# Nanobody substitutions at the tail and strands of a MoaD family protein

A glycine ended the target chain, closing a Gly-Gly tail that offered a binder little except backbone. The target was a MoaD family protein from Syntrophomonadaceae, and the binder was a nanobody. All structures and effects described here were computed, and none was confirmed by experiment.

Target sequence: MKVLFFATLRKVTGCTETEVHGPADLEGVLRELGARYGSAFKEKVFPDGQLSRDVMVMINGHAVEHLGGSKAVVNEDDTIAIFPRLAGG

Starting nanobody: QVQLQESGGGSVQPGGSLTLSCAASGYTFRRLAMGWFRQAPGKENEGVAAIYFEVGLLTYADSVKGRFTISRDNAKDTVYLRMNSLKPEDTAIYYCASLGWDSATKTYYKYWGQGTQVTVSS

In silico complex, binder last:
Amino acid sequence: MKVLFFATLRKVTGCTETEVHGPADLEGVLRELGARYGSAFKEKVFPDGQLSRDVMVMINGHAVEHLGGSKAVVNEDDTIAIFPRLAGG
Amino acid sequence: QVQLQESGGGSVQPGGSLTLSCAASGYTFRRLAMGWFRQAPGKENEGVAAIYFEVGLLTYADSVKGRFTISRDNAKDTVYLRMNSLKPEDTAIYYCASLGWDSATKTYYKYWGQGTQVTVSS
Repeated sequence: MKVLFFATLRKVTGCTETEVHGPADLEGVLRELGARYGSAFKEKVFPDGQLSRDVMVMINGHAVEHLGGSKAVVNEDDTIAIFPRLAGG
Repeated sequence: QVQLQESGGGSVQPGGSLTLSCAASGYTFRRLAMGWFRQAPGKENEGVAAIYFEVGLLTYADSVKGRFTISRDNAKDTVYLRMNSLKPEDTAIYYCASLGWDSATKTYYKYWGQGTQVTVSS
């Protein structure tokens, strides 16, 4: 699955997009990304193993709040977007 | 083609009010969110306020909470930013932005308006 980063998250990850393969839910995707990008990513997006209220996560244009939050099902052909609720640029 | 047209900018004294409008047209994609960003001289672009349509969520920068209100016209493709208690620090070019989703190409699109100047000075 493709993961897109927006605004200040691009600085945190050093990229505009990446790919994650294998996880079946959003929690697994976020855990992989946390391992990849370290504590700055975890603190901003996934603090204490919980999806931050300071970011929006969308799967194929749908807010994950309607899909089960961190338990939202993900498929290998999905496009996930992560962005701060308020961000420049 | 998508077009975002801002209006309502201008000059006011500190403590004054302005309302910005952003009219959207030409969308062929599902609209996910619209928001306001600002850029002051010599500063980076800053998010001011946003509305996320699917979940009905309104968000604000801490620097404008309690002073600014984002809203949407039910009958029009227009988003507003009501700015009260304006300070000189609010002086900037204000940009409307929109986020869309195209399910056919599985692509997110971000669109920007041309910007409208807000000047707060004595």

Residues were numbered sequentially along each chain, without an antibody numbering scheme. Every substitution was made in the binder, and each candidate was built from and compared with the running best, initially the starting nanobody.

## Contacts around target Met58 and Arg85

When leucine 32 to tyrosine, tyrosine 52 to phenylalanine and threonine 59 to tyrosine were introduced, predicted binding declined sharply. Binder Leu32 in CDR1 had rested on target Met58 and Gly61. In CDR2, Tyr52 had hydrogen-bonded to the target Arg85 backbone, and Thr59 had touched target Arg85 and Leu86. No reliable pose emerged, so crowding by the new rings and loss of the hydroxyl at 52 were only possible causes.

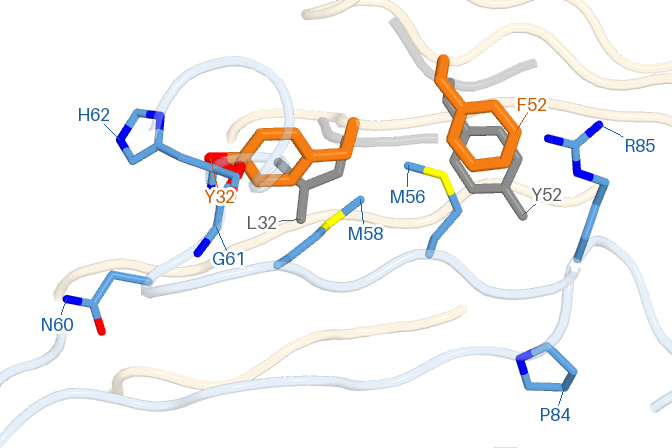
Tyrosine 52 to phenylalanine and leucine 32 to tyrosine near target Met56, Met58 and Arg85, with old side chains gray, new ones orange and target residues blue. Throughout, dashed lines are the polar contacts of just the one model drawn; some don't hold up in repeat predictions, and the text doesn't count them.

For leucine 32 to aspartate, tyrosine 52 to phenylalanine and tyrosine 108 to arginine, the model expected binding to fall steeply. Binder Tyr108 in CDR3 had lain against target Leu4, Phe6 and Ala81 and hydrogen-bonded to the backbone of target Met58, Gly61 and Thr79. Placing charges against largely nonpolar surface was plausibly costly, although the complex could not be modelled with confidence.

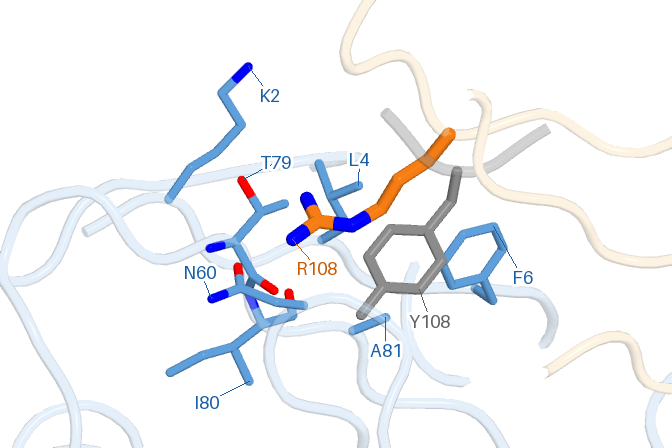
Tyrosine 108 to arginine, laid onto the earlier design's pose, near target Leu4, Phe6 and Ala81.

## Behind the contact surface

Leucine 58 to isoleucine with glycine 100 to valine pushed predicted binding upward, and this candidate became the running best. Neither position touched the target consistently, before or after, and binder Glu54, Trp101 and Lys106 each lost a hydrogen bond. The contacts did not explain the gain, though the β-branched side chains may have steadied CDR2 and CDR3.

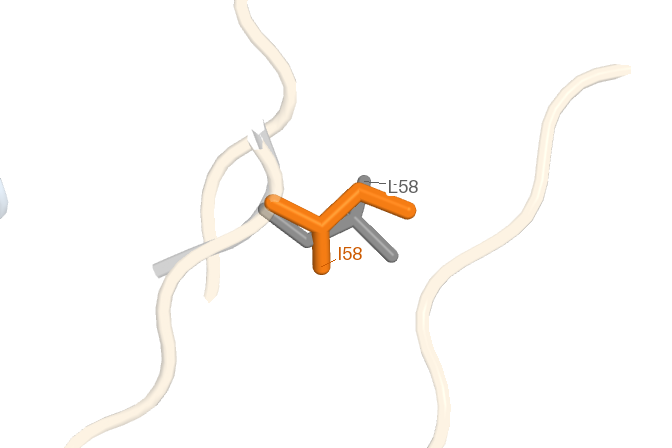
Leucine 58 to isoleucine, with no target residue close enough to be drawn.

## The Asn60–His66 stretch and neighbouring target strands

Carrying alanine 50 to tryptophan and tryptophan 101 to glutamine, the nanobody was predicted to be a far weaker binder. Binder Ala50 had only grazed target Arg85 and Leu86, whereas Trp101 had covered target Asn60, Gly61 and Thr79. No dependable pose resulted. A bulky ring may not have fitted at 50, and glutamine offered less flat surface at 101.

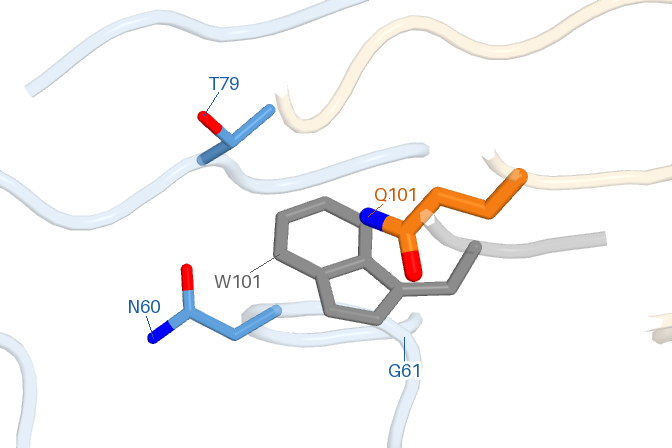
Tryptophan 101 to glutamine beside target Asn60, Gly61 and Thr79.

The sequence containing leucine 32 to methionine and glutamate 54 to proline bound much more loosely in the prediction, with no trustworthy pose. Binder Glu54 had hydrogen-bonded to target His62 and the Ala63 backbone. Proline could not supply those side-chain bonds and might have distorted CDR2, but its effect was inseparable from that of methionine.

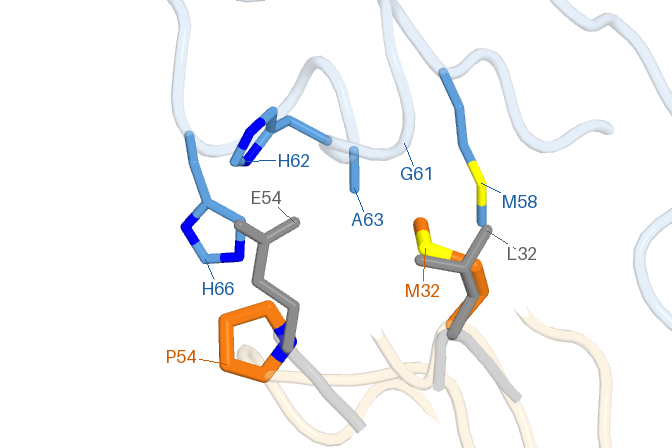
Glutamate 54 to proline and leucine 32 to methionine near target Met58, His62 and Ala63.

When tyrosine 52 to arginine, leucine 99 to methionine and tyrosine 108 to glutamate were introduced, modelled binding declined greatly, and the pose was again uncertain. Binder Tyr52 and Leu99 had both leaned on target Phe83. The candidate traded two interface rings for charges, and an arginine at 52 might also have been repelled by target Arg85.

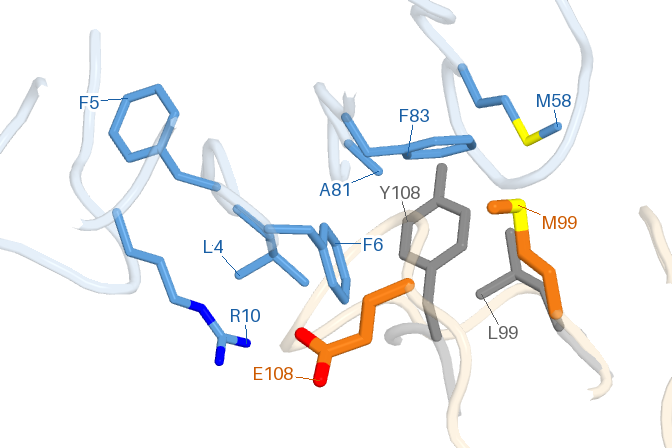
Tyrosine 108 to glutamate and leucine 99 to methionine, laid onto the earlier design's pose, near target Phe6, Met58 and Phe83.

For threonine 59 to isoleucine and tyrosine 108 to leucine, the model expected binding to rise, and both were carried forward. Binder Ile59 kept the contacts with target Arg85 and Leu86 while presenting a more hydrophobic surface. Leu108 gave up the tyrosine's hydrogen bonds and settled against target Phe6, Ala81 and Phe83, while binder Tyr52 additionally reached target Met58. Nonpolar packing may have compensated for the lost bonds.

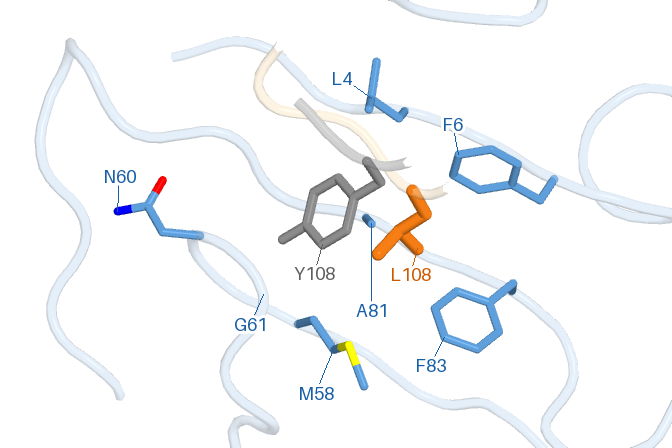
Tyrosine 108 to leucine near target Phe6, Met58, Ala81 and Phe83.

## Target Phe6 and its surroundings

Together, leucine 99 to methionine, leucine 108 to tyrosine and lysine 110 to isoleucine moved predicted binding upward, giving a new running best. The restored binder Tyr108 hydrogen-bonded to the backbone of target Met58, Asn60, Gly61 and Thr79. In CDR3, Met99 added target Phe6 to its Phe83 contact, and Ile110 also met Phe6, whereas the lysine had merely brushed target Ala87. The candidate thus combined backbone bonding with hydrophobic cover of Phe6, a likely source of the gain.

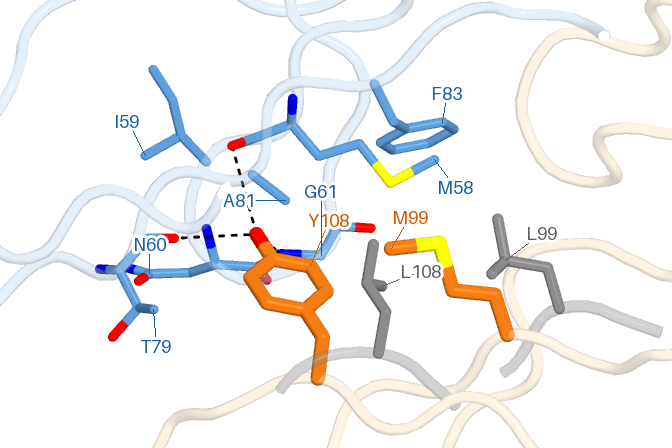
Leucine 108 to tyrosine and leucine 99 to methionine near target Met58, Gly61, Thr79 and Phe83.

With glutamate 54 to tyrosine and tyrosine 108 to phenylalanine, the nanobody was probably a much weaker binder than the running best. Binder Tyr54 lost the bonds to target His62 and Ala63 and scarcely reached His66. Phe108 packed broadly but made no hydrogen bonds. Because leucine had also lacked those bonds in an improved candidate, the loss at 54 may have mattered considerably.

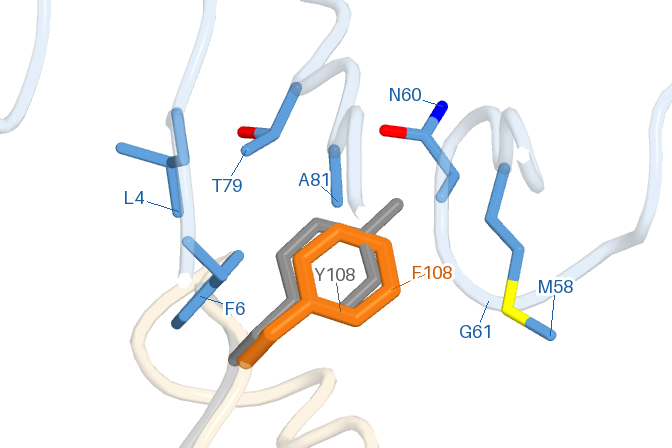
Tyrosine 108 to phenylalanine among target Leu4, Phe6, Met58 and Thr79.

## The target's glycine tail

The sequence containing methionine 99 to isoleucine and isoleucine 110 to tyrosine was predicted to bind more tightly and became the running best. Binder Ile99 retained target Phe6 and Phe83. Tyr110 kept Phe6 while also lying against target Gly89 and hydrogen-bonding to its backbone. Binder framework residues Phe37 and Trp112 gained contact with Gly89, and Asn45 with target Gly88. Glycine leaves its backbone exposed, so a flat ring bearing a hydroxyl plausibly suited this tail.

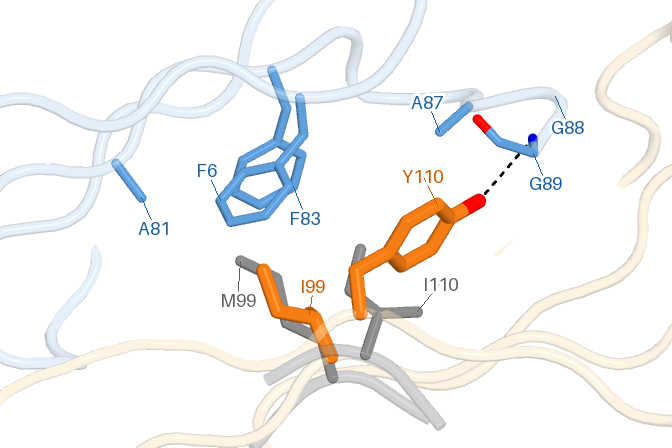
Isoleucine 110 to tyrosine and methionine 99 to isoleucine near target Phe6, Phe83 and Gly89.

When tyrosine 108 to tryptophan and tyrosine 110 to serine were introduced, computed binding dropped sharply. No reliable pose was available to show why. Tryptophan may have been too large for the niche beside target Met58 and Thr79, and serine too short to span target Phe6 and Gly89.

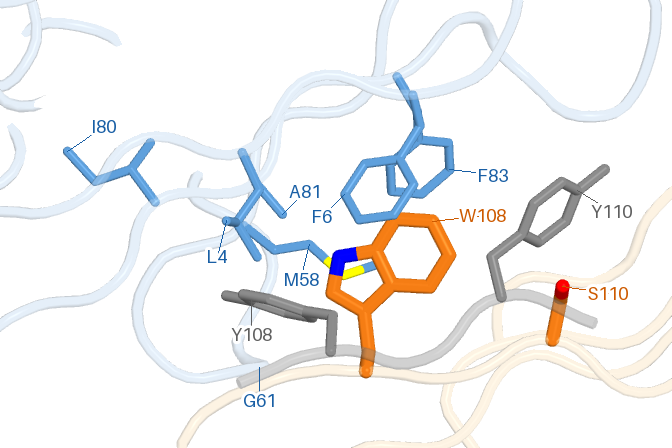
Tyrosine 108 to tryptophan and tyrosine 110 to serine near target Phe6, Met58 and Ala81.

For leucine 32 to valine and tyrosine 110 to threonine, the model expected a large fall in binding. The shorter binder Val32 kept target Met58 but lost Gly61, and Thr110 made no lasting contact. Binder Ile99 also left target Phe6, and Phe37 shifted from target Gly89 to Ala87. Both smaller side chains apparently left gaps.

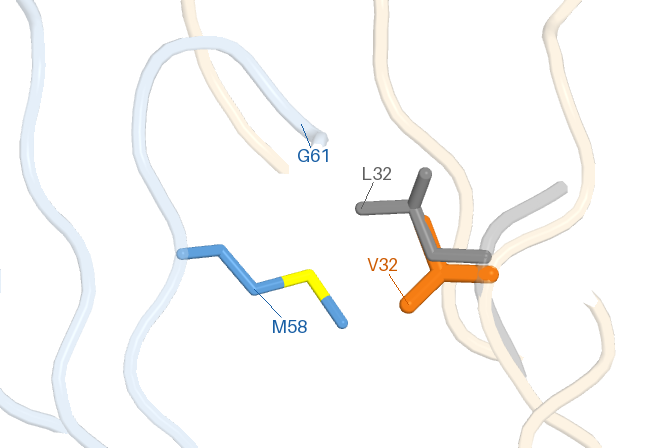
Leucine 32 to valine beside target Met58 and Gly61.

## The CDR2 face

Tyrosine 52 to phenylalanine, leucine 57 to valine and tryptophan 101 to tyrosine together pushed predicted binding downward. Binder Phe52 still touched target Met56, Phe83 and Arg85, but lost Met58 and the hydrogen bond to the Arg85 backbone. Val57 hardly reached target Arg85, and Tyr101 lost target Thr79. Each conservative substitution trimmed a contact, and the losses may have added up.

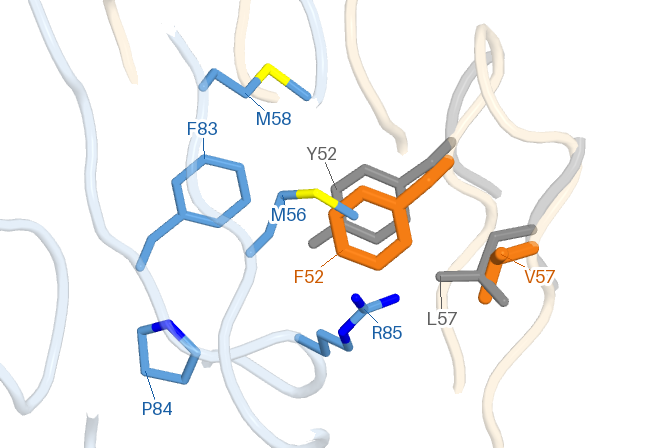
Tyrosine 52 to phenylalanine and leucine 57 to valine near target Met56, Phe83 and Arg85.

Carrying glutamate 54 to aspartate and tyrosine 110 to methionine, the nanobody was expected to bind far more weakly. Binder Asp54 kept the bond to the target Ala63 backbone and gained one from its own backbone to target His66, but lost His62, suggesting that charge could not replace reach. Met110 held target Phe6 but not Gly89, which also lost binder Phe37 and Trp112.

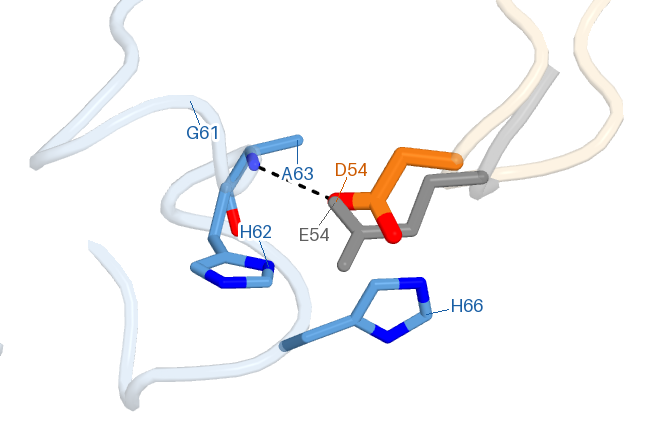
Glutamate 54 to aspartate near target His62, Ala63 and His66.

## Binder position 99 and target Phe83

The sequence containing alanine 50 to valine and isoleucine 99 to tryptophan was modelled as binding much more loosely. Binder Val50 remained marginal to the interface, and Trp99 still met target Phe6 and Phe83, so direct contacts explained little. Added bulk may have displaced neighbours, since binder Tyr108 lost target Phe6 and the framework contacts with the tail shifted.

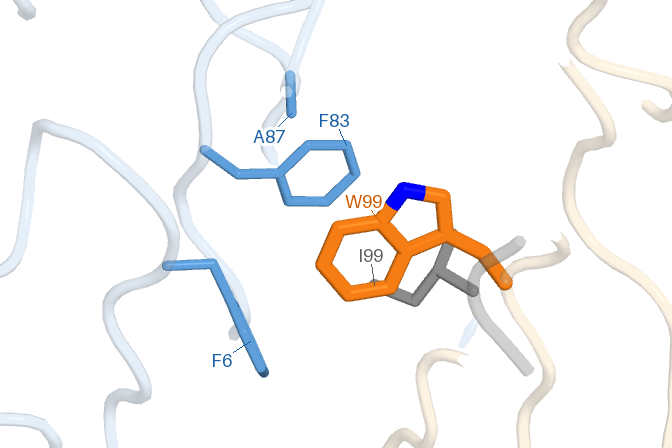
Isoleucine 99 to tryptophan near target Phe6, Phe83 and Ala87.

When arginine 30 to serine and isoleucine 99 to leucine were introduced, predicted binding declined steeply. Binder Arg30 in CDR1 had hydrogen-bonded to the backbone of target Asn60 and Gly61, whereas the short serine made no stable contact. Leu99 exchanged target Phe6 for Met58, and binder Tyr110 lost its bond to target Gly89. Weakening at both ends of the site probably contributed.

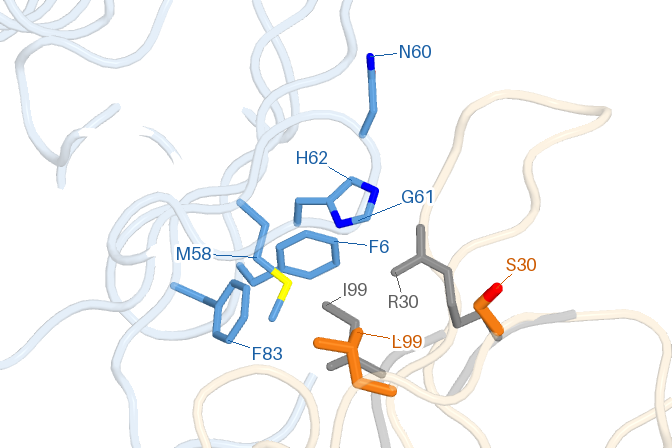
Isoleucine 99 to leucine and arginine 30 to serine near target Phe6, Asn60, Gly61 and Phe83.

## The resulting interface

The overall best was the tenth candidate, which differed from the start by Ile58, Ile59, Ile99, Val100 and Tyr110. It was predicted to bind far better than the starting nanobody, with a confidently modelled interface.

Final nanobody: QVQLQESGGGSVQPGGSLTLSCAASGYTFRRLAMGWFRQAPGKENEGVAAIYFEVGLIIYADSVKGRFTISRDNAKDTVYLRMNSLKPEDTAIYYCASIVWDSATKTYYYYWGQGTQVTVSS

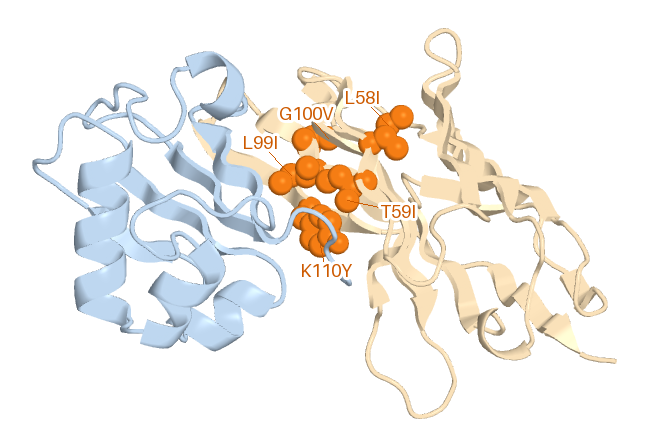
The whole final complex, with the target pale blue, the binder pale orange and side chains that differ from the start as orange spheres.

Because substitutions came in groups, preferences at individual positions remained inferences. The predictions favored hydrophobic cover of target Phe6 and Phe83, ringed by hydrogen bonds to exposed target backbone. In the binder, that meant a medium-sized aliphatic residue such as isoleucine at 99, tyrosine at 108 for the target's Met58–Gly61 stretch and Thr79, and tyrosine at 110 to bridge target Phe6 and Gly89. Leucine was tolerated at 108.

Around this centre, the predictions favored binder Tyr52 and hydrophobic side chains at 57 and 59 against target Arg85, with Leu32 and Trp101 over target Gly61. Long polar side chains, binder Arg30 and Glu54, reached the target's Asn60–Ala63 loop, and β-branched residues at binder 58 and 100 helped as a pair. The predictions disfavored candidates with charges at binder 32, 52 or 108, extra bulk at 50, tryptophan at 99 or 108, or shortened side chains at 30, 32, 54 or 110.